Student: The target is FliS, a bacterial flagellar secretion chaperone. What is the site like?

Tutor: It is mostly helical, with hydrophobic side chains among polar and acidic ones. All structures and binding effects here are computed, and none has been tested experimentally.

Student: The target sequence is: MVQTQASNIYHRTAIETAEPIQLIILCYDAAINDLKRAAELHERREMNEAYRKIRHAQDIITELLVDLDYERGGDIARSLNRLYNFILRQLIGINSREDTSIYDHLVRILSELRDGWEAIRLSPSQTPVKVGLLPRNWQASA

The starting binder, a nanobody, is: QVQLVESGGGLVQAGGSLRLSCAASGSISSINIMGWYRQAPGKQRELVAAINSDGFTWYADSVKGRFTLSRDNAKNTVYLQMNSLKPEDTAVYYCNVYAGKSYWGQGTQVTVSS

A model of the two together, with the target as the first chain:
């Protein structure tokens, strides 16, 4: 669901984290790198190493999921919950799939979220929150 | 759990250099992030630099180009090379490890005289 600019302004002041946003961004960087490396390893049929990278990404996303602050984050925390669960479900069995395009898709999603966190870090009181960029149809397909 | 031992602080003239180190011991998740915060008298603690297990780094704008953070994963140790130090860098520097929760060192004083 896409919200108006006024709603986006109000929502950006509701996101608070227990840790500095910079640490969250570094977690995203690690998960993105894991999935990029896993895609390369999968294409080379190095599946044991690909699985290790996939497991590391799953652990990172799981930590992000359990650290969500629903009282401070509101709708954004709930949207992230749904999206993290979607990503985790896609990672189940990913190493047995023939089509490796799913890696690029997940990397794109994580990169968009990372960019959203970076925007919040740079302008915490005035940055639009990207709630409207997290489409509900991804939640339905999961 | 996790214990942090910091070293390398001290007194230096403006323009000088110091190298901080922080060794972590105990069980550390492979997801950990290591970094440095600082707190000047009368100010809030601020994140200075952080590095993840893959070597990706973040630096505060006030230290970019002057500070370099590196880590040795085999020793669970991070190093903060601080060059071109300024009086405004004077603070207690705290090592931090984030692995599901934060672990803190005791702090080491860095004093930059003008």
């Amino acid at each position: 669901m896409v919200q108006t600019q006024a709603s986006n302004i109000y929502h950006r002041t509701a996101i608070e984290t227990a840790e500095p946003i910079q640490l969250i961004i570094l977690c995203y960087d690690a998960a993105i790198n894991d999935l990029k490396r896993a895609a390369e390893l999968h294409e080379r049929r190095e599946m044991n190493e690909a699985y290790r990278k996939i497991r590391h990404a799953q652990d990172i996303i799981t930590e992000l999921l359990v650290d969500l602050d629903y009282e401070r984050g509101g709708d954004i925390a709930r949207s992230l919950n749904r999206l993290y669960n979607f990503i985790l479900r896609q990672l189940i069995g990913i190493n047995s799939r023939e089509d490796t395009s799913i890696y690029d898709h997940l990397v794109r999603i994580l990169s968009e979220l990372r960019d959203g966190w970076e925007a919040i870090r740079l302008s915490p009181s005035q940055t639009p929150v990207k709630v409207g960029l997290l489409p509900r149809n991804w939640q339905a397909s999961a | 759990q996790v214990q942090l031992v910091e070293s390398g602080g001290g007194l230096v003239q403006a323009g000088g250099s110091l190298r901080l180190s922080c060794a972590a011991s105990g069980s550390i998740s492979s997801i950990n992030i290591m970094g440095w915060y600082r707190q000047a008298p009368g100010k809030q603690r601020e994140l200075v630099a952080a590095i993840n297990s893959d070597g990706f780094t973040w630096y505060a704008d006030s230290v970019k180009g002057r500070f370099t953070l590196s880590r040795d994963n085999a020793k669970n140790t991070v190093y903060l090379q601080m060059n071109s130090l300024k009086p405004e860098d004077t603070a207690v520097y705290y090592c931090n490890v984030y692995a599901g929760k934060s672990y803190w060192g005791q702090g080491t004083q860095v004093t930059v005289s003008s």

Numbering runs sequentially along each chain. What does p.Ile51Leu/p.Asp54Tyr do?

Tutor: It is predicted to impair binding severely. In the parent, the best design so far, CDR2's Ile51 grazes target Leu26, while binder Asp54 hydrogen-bonds to target Asn33 near the like-charged Asp34. The variant has no reliable modeled placement, so its contacts are unknown.

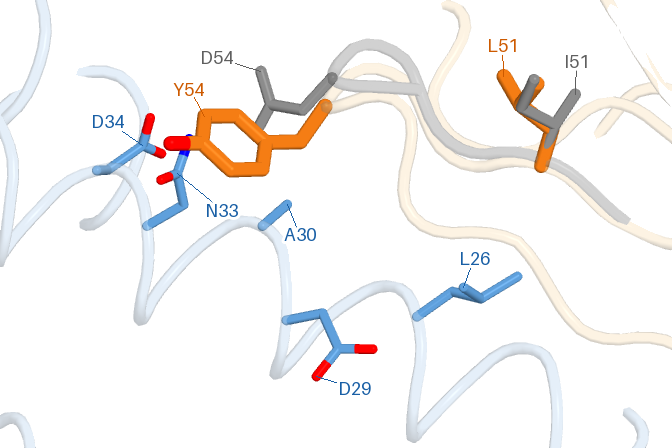
Edits p.Ile51Leu/p.Asp54Tyr are overlaid on the parent's pose near target Leu26 and Asn33, with old side chains gray, new ones orange and target residues blue. Dashes in these pictures mark polar contacts in a single prediction; some don't hold up in repeat predictions, and the text doesn't count them.

Student: What about p.Ile31Leu/p.Tyr98Arg?

Tutor: A large predicted loss, with no dependable pose. The parent's Ile31, in CDR1, skims target Asp59 and Ile60; CDR3's Tyr98 rests against target Glu19 and Leu23 and hydrogen-bonds to Asp67. Arginine may replace that ring poorly, though neither edit is isolated.

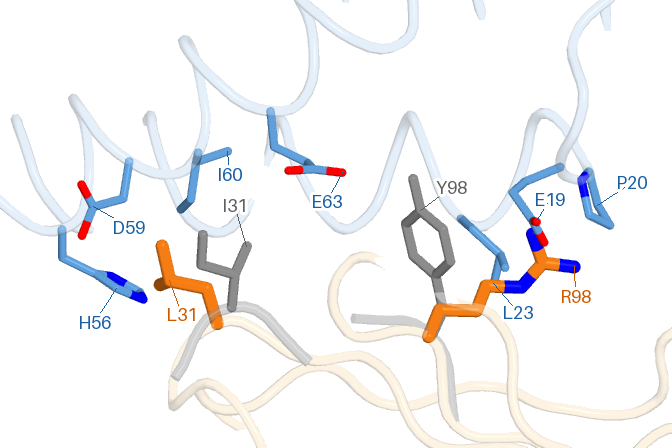
Edits p.Ile31Leu/p.Tyr98Arg are overlaid on the parent's pose near target Glu19, Leu23 and Ile60.

Student: And p.Ile31Thr?

Tutor: This is predicted to improve binding. Where isoleucine only brushed target Asp59 and Ile60, threonine settles against both and hydrogen-bonds to Glu63. Its small, branched shape and hydroxyl probably suit this partly acidic patch. This variant becomes the parent.

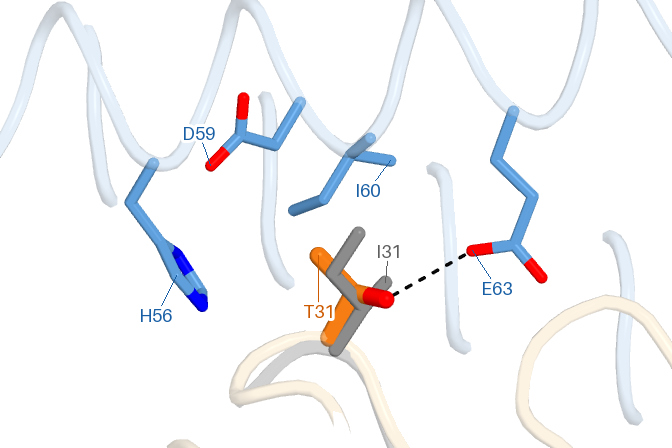
Edit p.Ile31Thr appears with target Asp59, Ile60 and Glu63.

Student: How does p.Asn52Val fare?

Tutor: It is expected to hurt badly. CDR2's Asn52 hydrogen-bonds to the backbone of target Leu26. Valine's side chain cannot, which may explain why no convincing pose emerges.

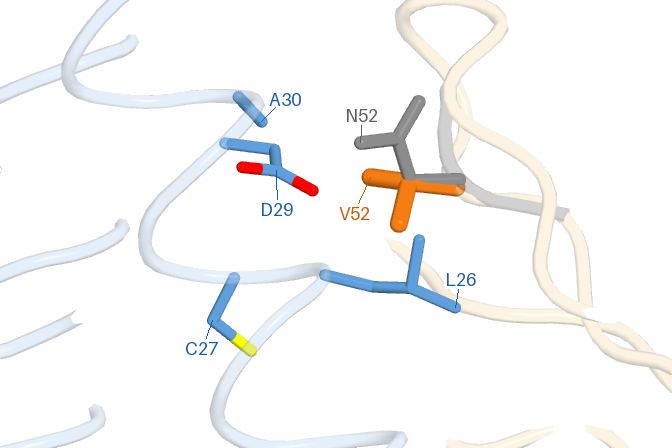
Edit p.Asn52Val is overlaid on the parent's pose near target Leu26 and Ala30.

Student: What about p.Asn52Val/p.Asp54Asn?

Tutor: The pair is predicted to diminish binding sharply. Binder Val52 lies against target Leu26 and Ala30 without the backbone bond. Binder Asn54 trades the bond to target Asn33 for bonds to Asp34 and Ala30's backbone. Binder Thr31 also shifts, leaving target Ile60 and bonding to Asp59 instead of Glu63. The new contacts apparently cannot compensate.

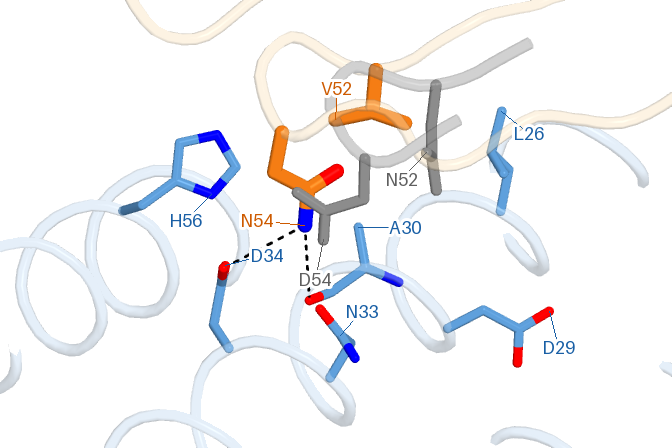
Edits p.Asn52Val/p.Asp54Asn appear with target Leu26, Ala30 and Asp34.

Student: And p.Trp58Tyr?

Tutor: It is predicted to be harmless, without benefit, so the parent stays. CDR2's Trp58 contacts target Gln22 and Arg121; the smaller tyrosine keeps only Gln22, and binder Tyr98 loses target Leu23. Either ring seems adequate.

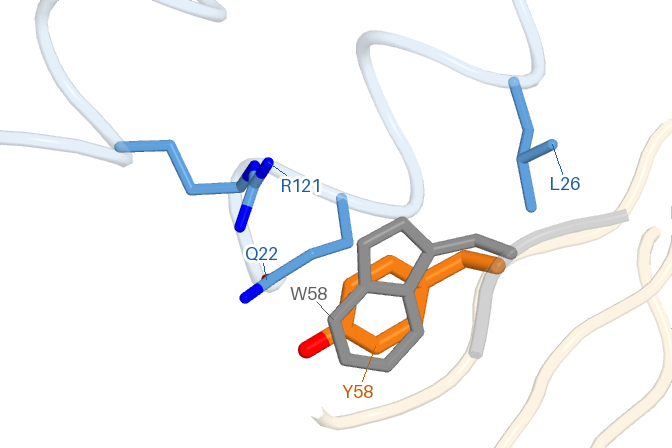
Edit p.Trp58Tyr appears with target Gln22 and Arg121.

Student: What comes of p.Ser30Gly/p.Thr31Ile?

Tutor: A steep predicted loss. Binder Ser30's backbone bond to target His56 disappears, and glycine just grazes target Asp59 and Glu63. Binder Ile31 meets target Cys27 and Ile60 but cannot bond to Glu63. Lost hydrogen bonds and a looser loop could both contribute.

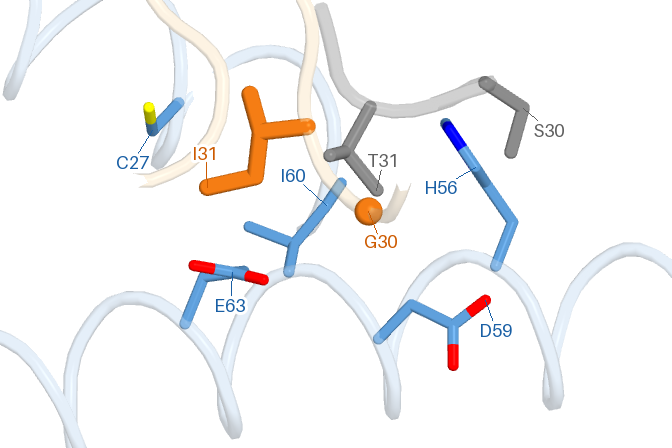
Edits p.Ser30Gly/p.Thr31Ile appear with target His56, Ile60 and Glu63.

Student: And p.Ser53Ala/p.Thr57Gly?

Tutor: These CDR2 edits are predicted to be harmful. Alanine lacks the hydroxyl of binder Ser53, which bonds to target His56, and binder Asp54 loses its bond to target Asn33. Binder position 57 hardly reaches target Leu26 either way, though glycine might loosen the loop.

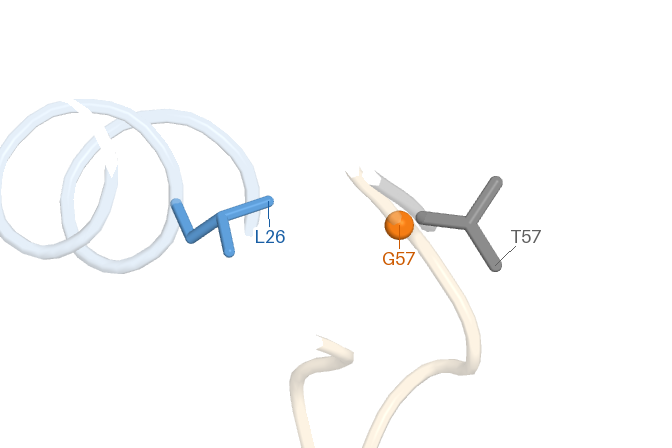
Edit p.Thr57Gly appears with target Leu26.

Student: How about p.Asn52Thr/p.Asp54Asn?

Tutor: It is predicted to impair binding greatly. Binder Asn54 bonds to target Asp34 and Ala30's backbone, but binder Thr52 merely leans on target Leu26 and Ala30. Although polar, threonine may be too short to make asparagine's backbone bond.

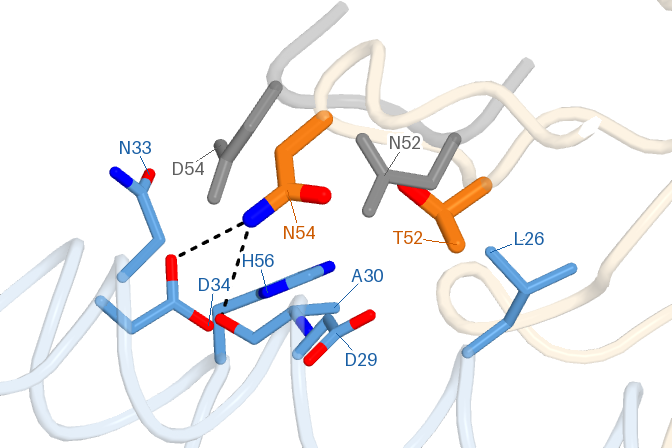
Edits p.Asn52Thr/p.Asp54Asn appear with target Leu26, Ala30 and Asp34.

Student: What does p.Ser30Ala/p.Phe56Trp do?

Tutor: It is expected to hurt considerably, leaving no trustworthy pose. The parent's Ser30 bonds through its backbone to target His56, and CDR2's Phe56 lies against target Asp29 and Asn33. Tryptophan may be too bulky, but the alanine could also matter.

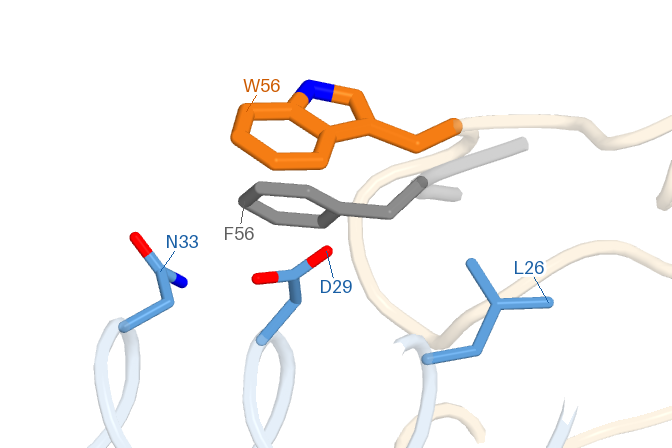
Edit p.Phe56Trp appears with target Leu26, Asp29 and Asn33.

Student: And p.Asp54Tyr/p.Thr57Val?

Tutor: The predicted loss is large, and the placement uncertain. The parent's Asp54 bonds to target Asn33, while its Thr57 skims target Leu26. Both variants with Tyr54 fare badly, suggesting the ring fits poorly, though each carries another edit.

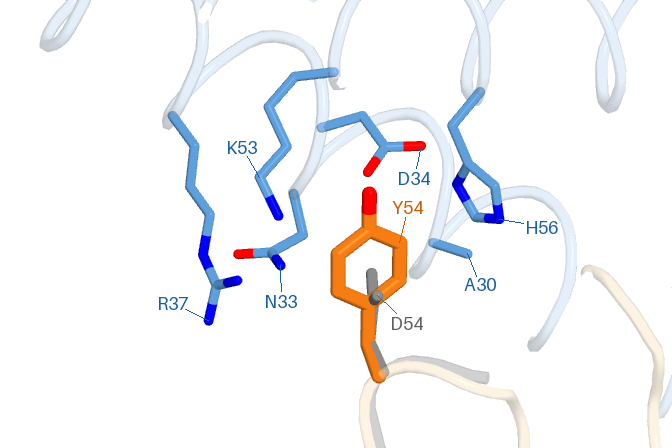
Edit p.Asp54Tyr is overlaid on the parent's pose near target Asn33 and Asp34.

Student: What about p.Asp54Gln?

Tutor: Predicted binding is essentially unchanged, and the parent stays. Glutamine removes the like charge beside target Asp34, keeps a bond to Asn33, and adds bonds to Asp34 and Ala30's backbone. These contacts do not explain the lack of gain.

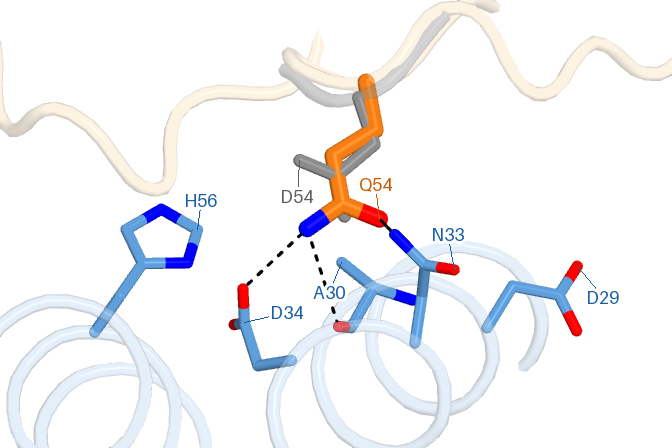
Edit p.Asp54Gln appears with target Ala30, Asn33 and Asp34.

Student: How does p.Ala50Leu/p.Asn52Val fare?

Tutor: It is predicted to be very harmful, with no credible pose. CDR2's Ala50 lightly touches target Leu23 and Leu26 in the parent. Valine at binder position 52, unable to bond to the target backbone, is already damaging alone, so leucine's effect is unclear.

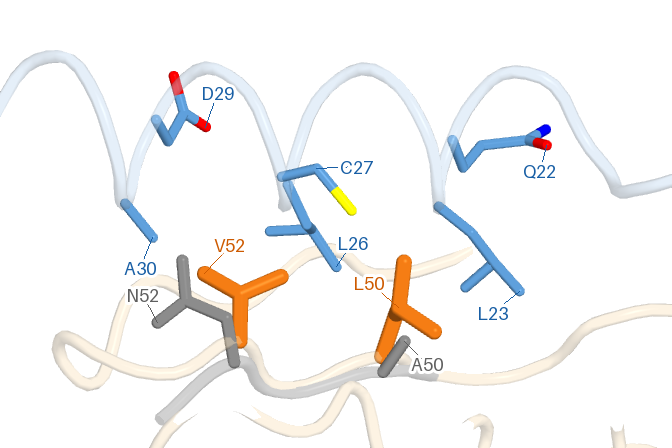
Edits p.Ala50Leu/p.Asn52Val are overlaid on the parent's pose near target Leu23 and Leu26.

Student: And p.Ile33Leu/p.Asn52Gly?

Tutor: This is predicted to diminish binding greatly, and the pose is unresolved. CDR1's Ile33 nestles against target Leu23, Leu26 and Cys27 in the parent. Leucine changes that shape, while glycine removes the amide that bonds to target Leu26. Either could be responsible.

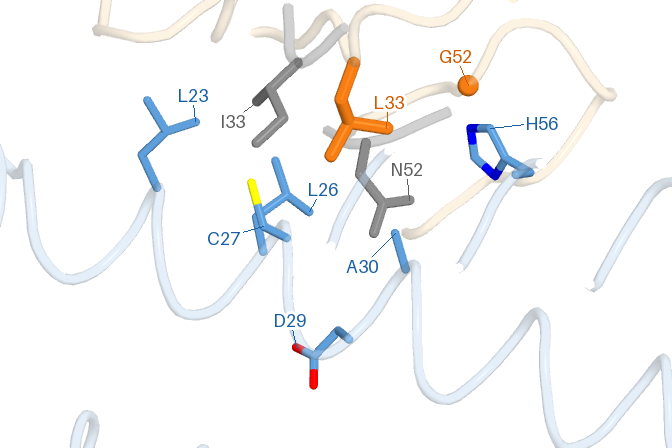
Edits p.Ile33Leu/p.Asn52Gly appear with target Leu23, Leu26 and Cys27.

Student: What comes of p.Asp54Asn/p.Phe56Ile?

Tutor: A predicted gain, making this the parent. Neutral binder Asn54 keeps the bond to target Asn33, bonds to Asp34 instead of repelling it, and reaches Ala30's backbone. Binder Ile56 contacts target Leu26 and Asp29, where phenylalanine met Asp29 and Asn33. Binder Asn52 keeps its backbone bond, missing from the other Asn54 variants, and now touches target Ala30. Charge relief and better packing may cooperate, but neither edit can be credited alone.

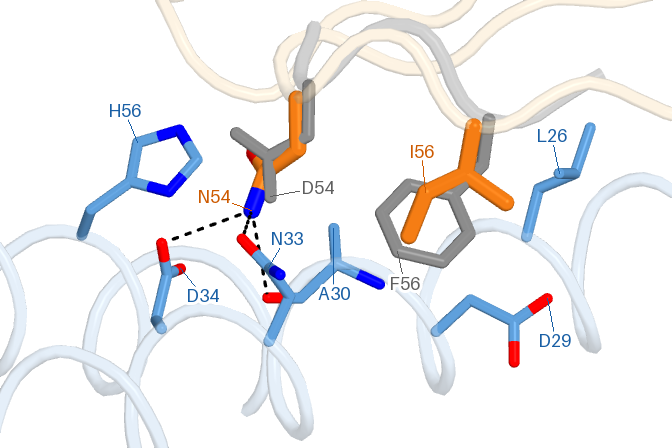
Edits p.Asp54Asn/p.Phe56Ile appear with target Leu26, Asp29, Asn33 and Asp34.

Student: And p.Ile33Tyr?

Tutor: It is expected to hurt severely. Binder Ile33 sits against target Leu23 and Leu26, whereas tyrosine yields no reliable pose. Its larger, polar-tipped ring probably fits poorly against those leucines.

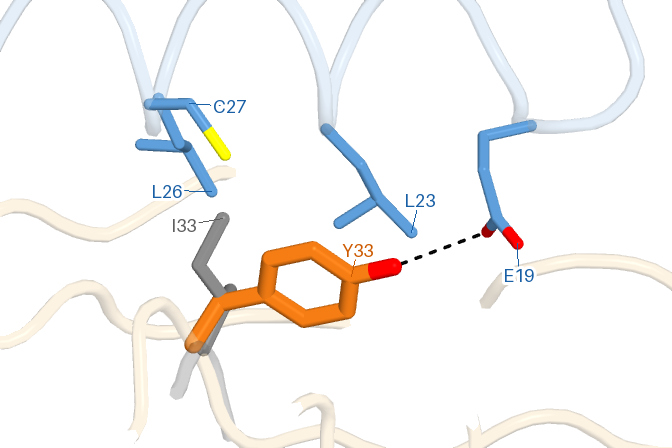
Edit p.Ile33Tyr appears with target Leu23 and Leu26.

Student: Which design is best overall?

Tutor: The one carrying p.Ile31Thr/p.Asp54Asn/p.Phe56Ile, which together are predicted to boost binding greatly over the start. Its sequence is: QVQLVESGGGLVQAGGSLRLSCAASGSISSTNIMGWYRQAPGKQRELVAAINSNGITWYADSVKGRFTLSRDNAKNTVYLQMNSLKPEDTAVYYCNVYAGKSYWGQGTQVTVSS

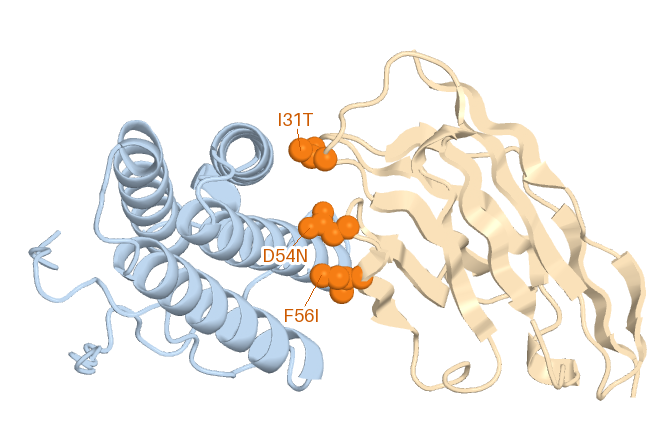
The final complex shows the target in pale blue, the binder in pale orange and side chains differing from the start as orange spheres.

Student: What does this target want from a binder?

Tutor: The predictions favor compact hydrophobic packing surrounded by hydrogen bonds. Binder Ile33 covers target Leu23 and Leu26, binder Asn52 bonds to the target backbone, and binder Thr31 offers target Glu63 a hydroxyl. In CDR2, they favor a neutral amide at 54 paired with isoleucine at 56, and accept tryptophan or tyrosine at 58. The best model also keeps binder Ser30 and Ser53 bonded to target His56, and binder Tyr98 to target Asp67.

The predictions argue against replacing binder Asn52 or putting tyrosine at 33. Less certainly, since those edits come in pairs, they disfavor tyrosine at 54, tryptophan at 56, arginine at 98 and glycine at 30 or 57.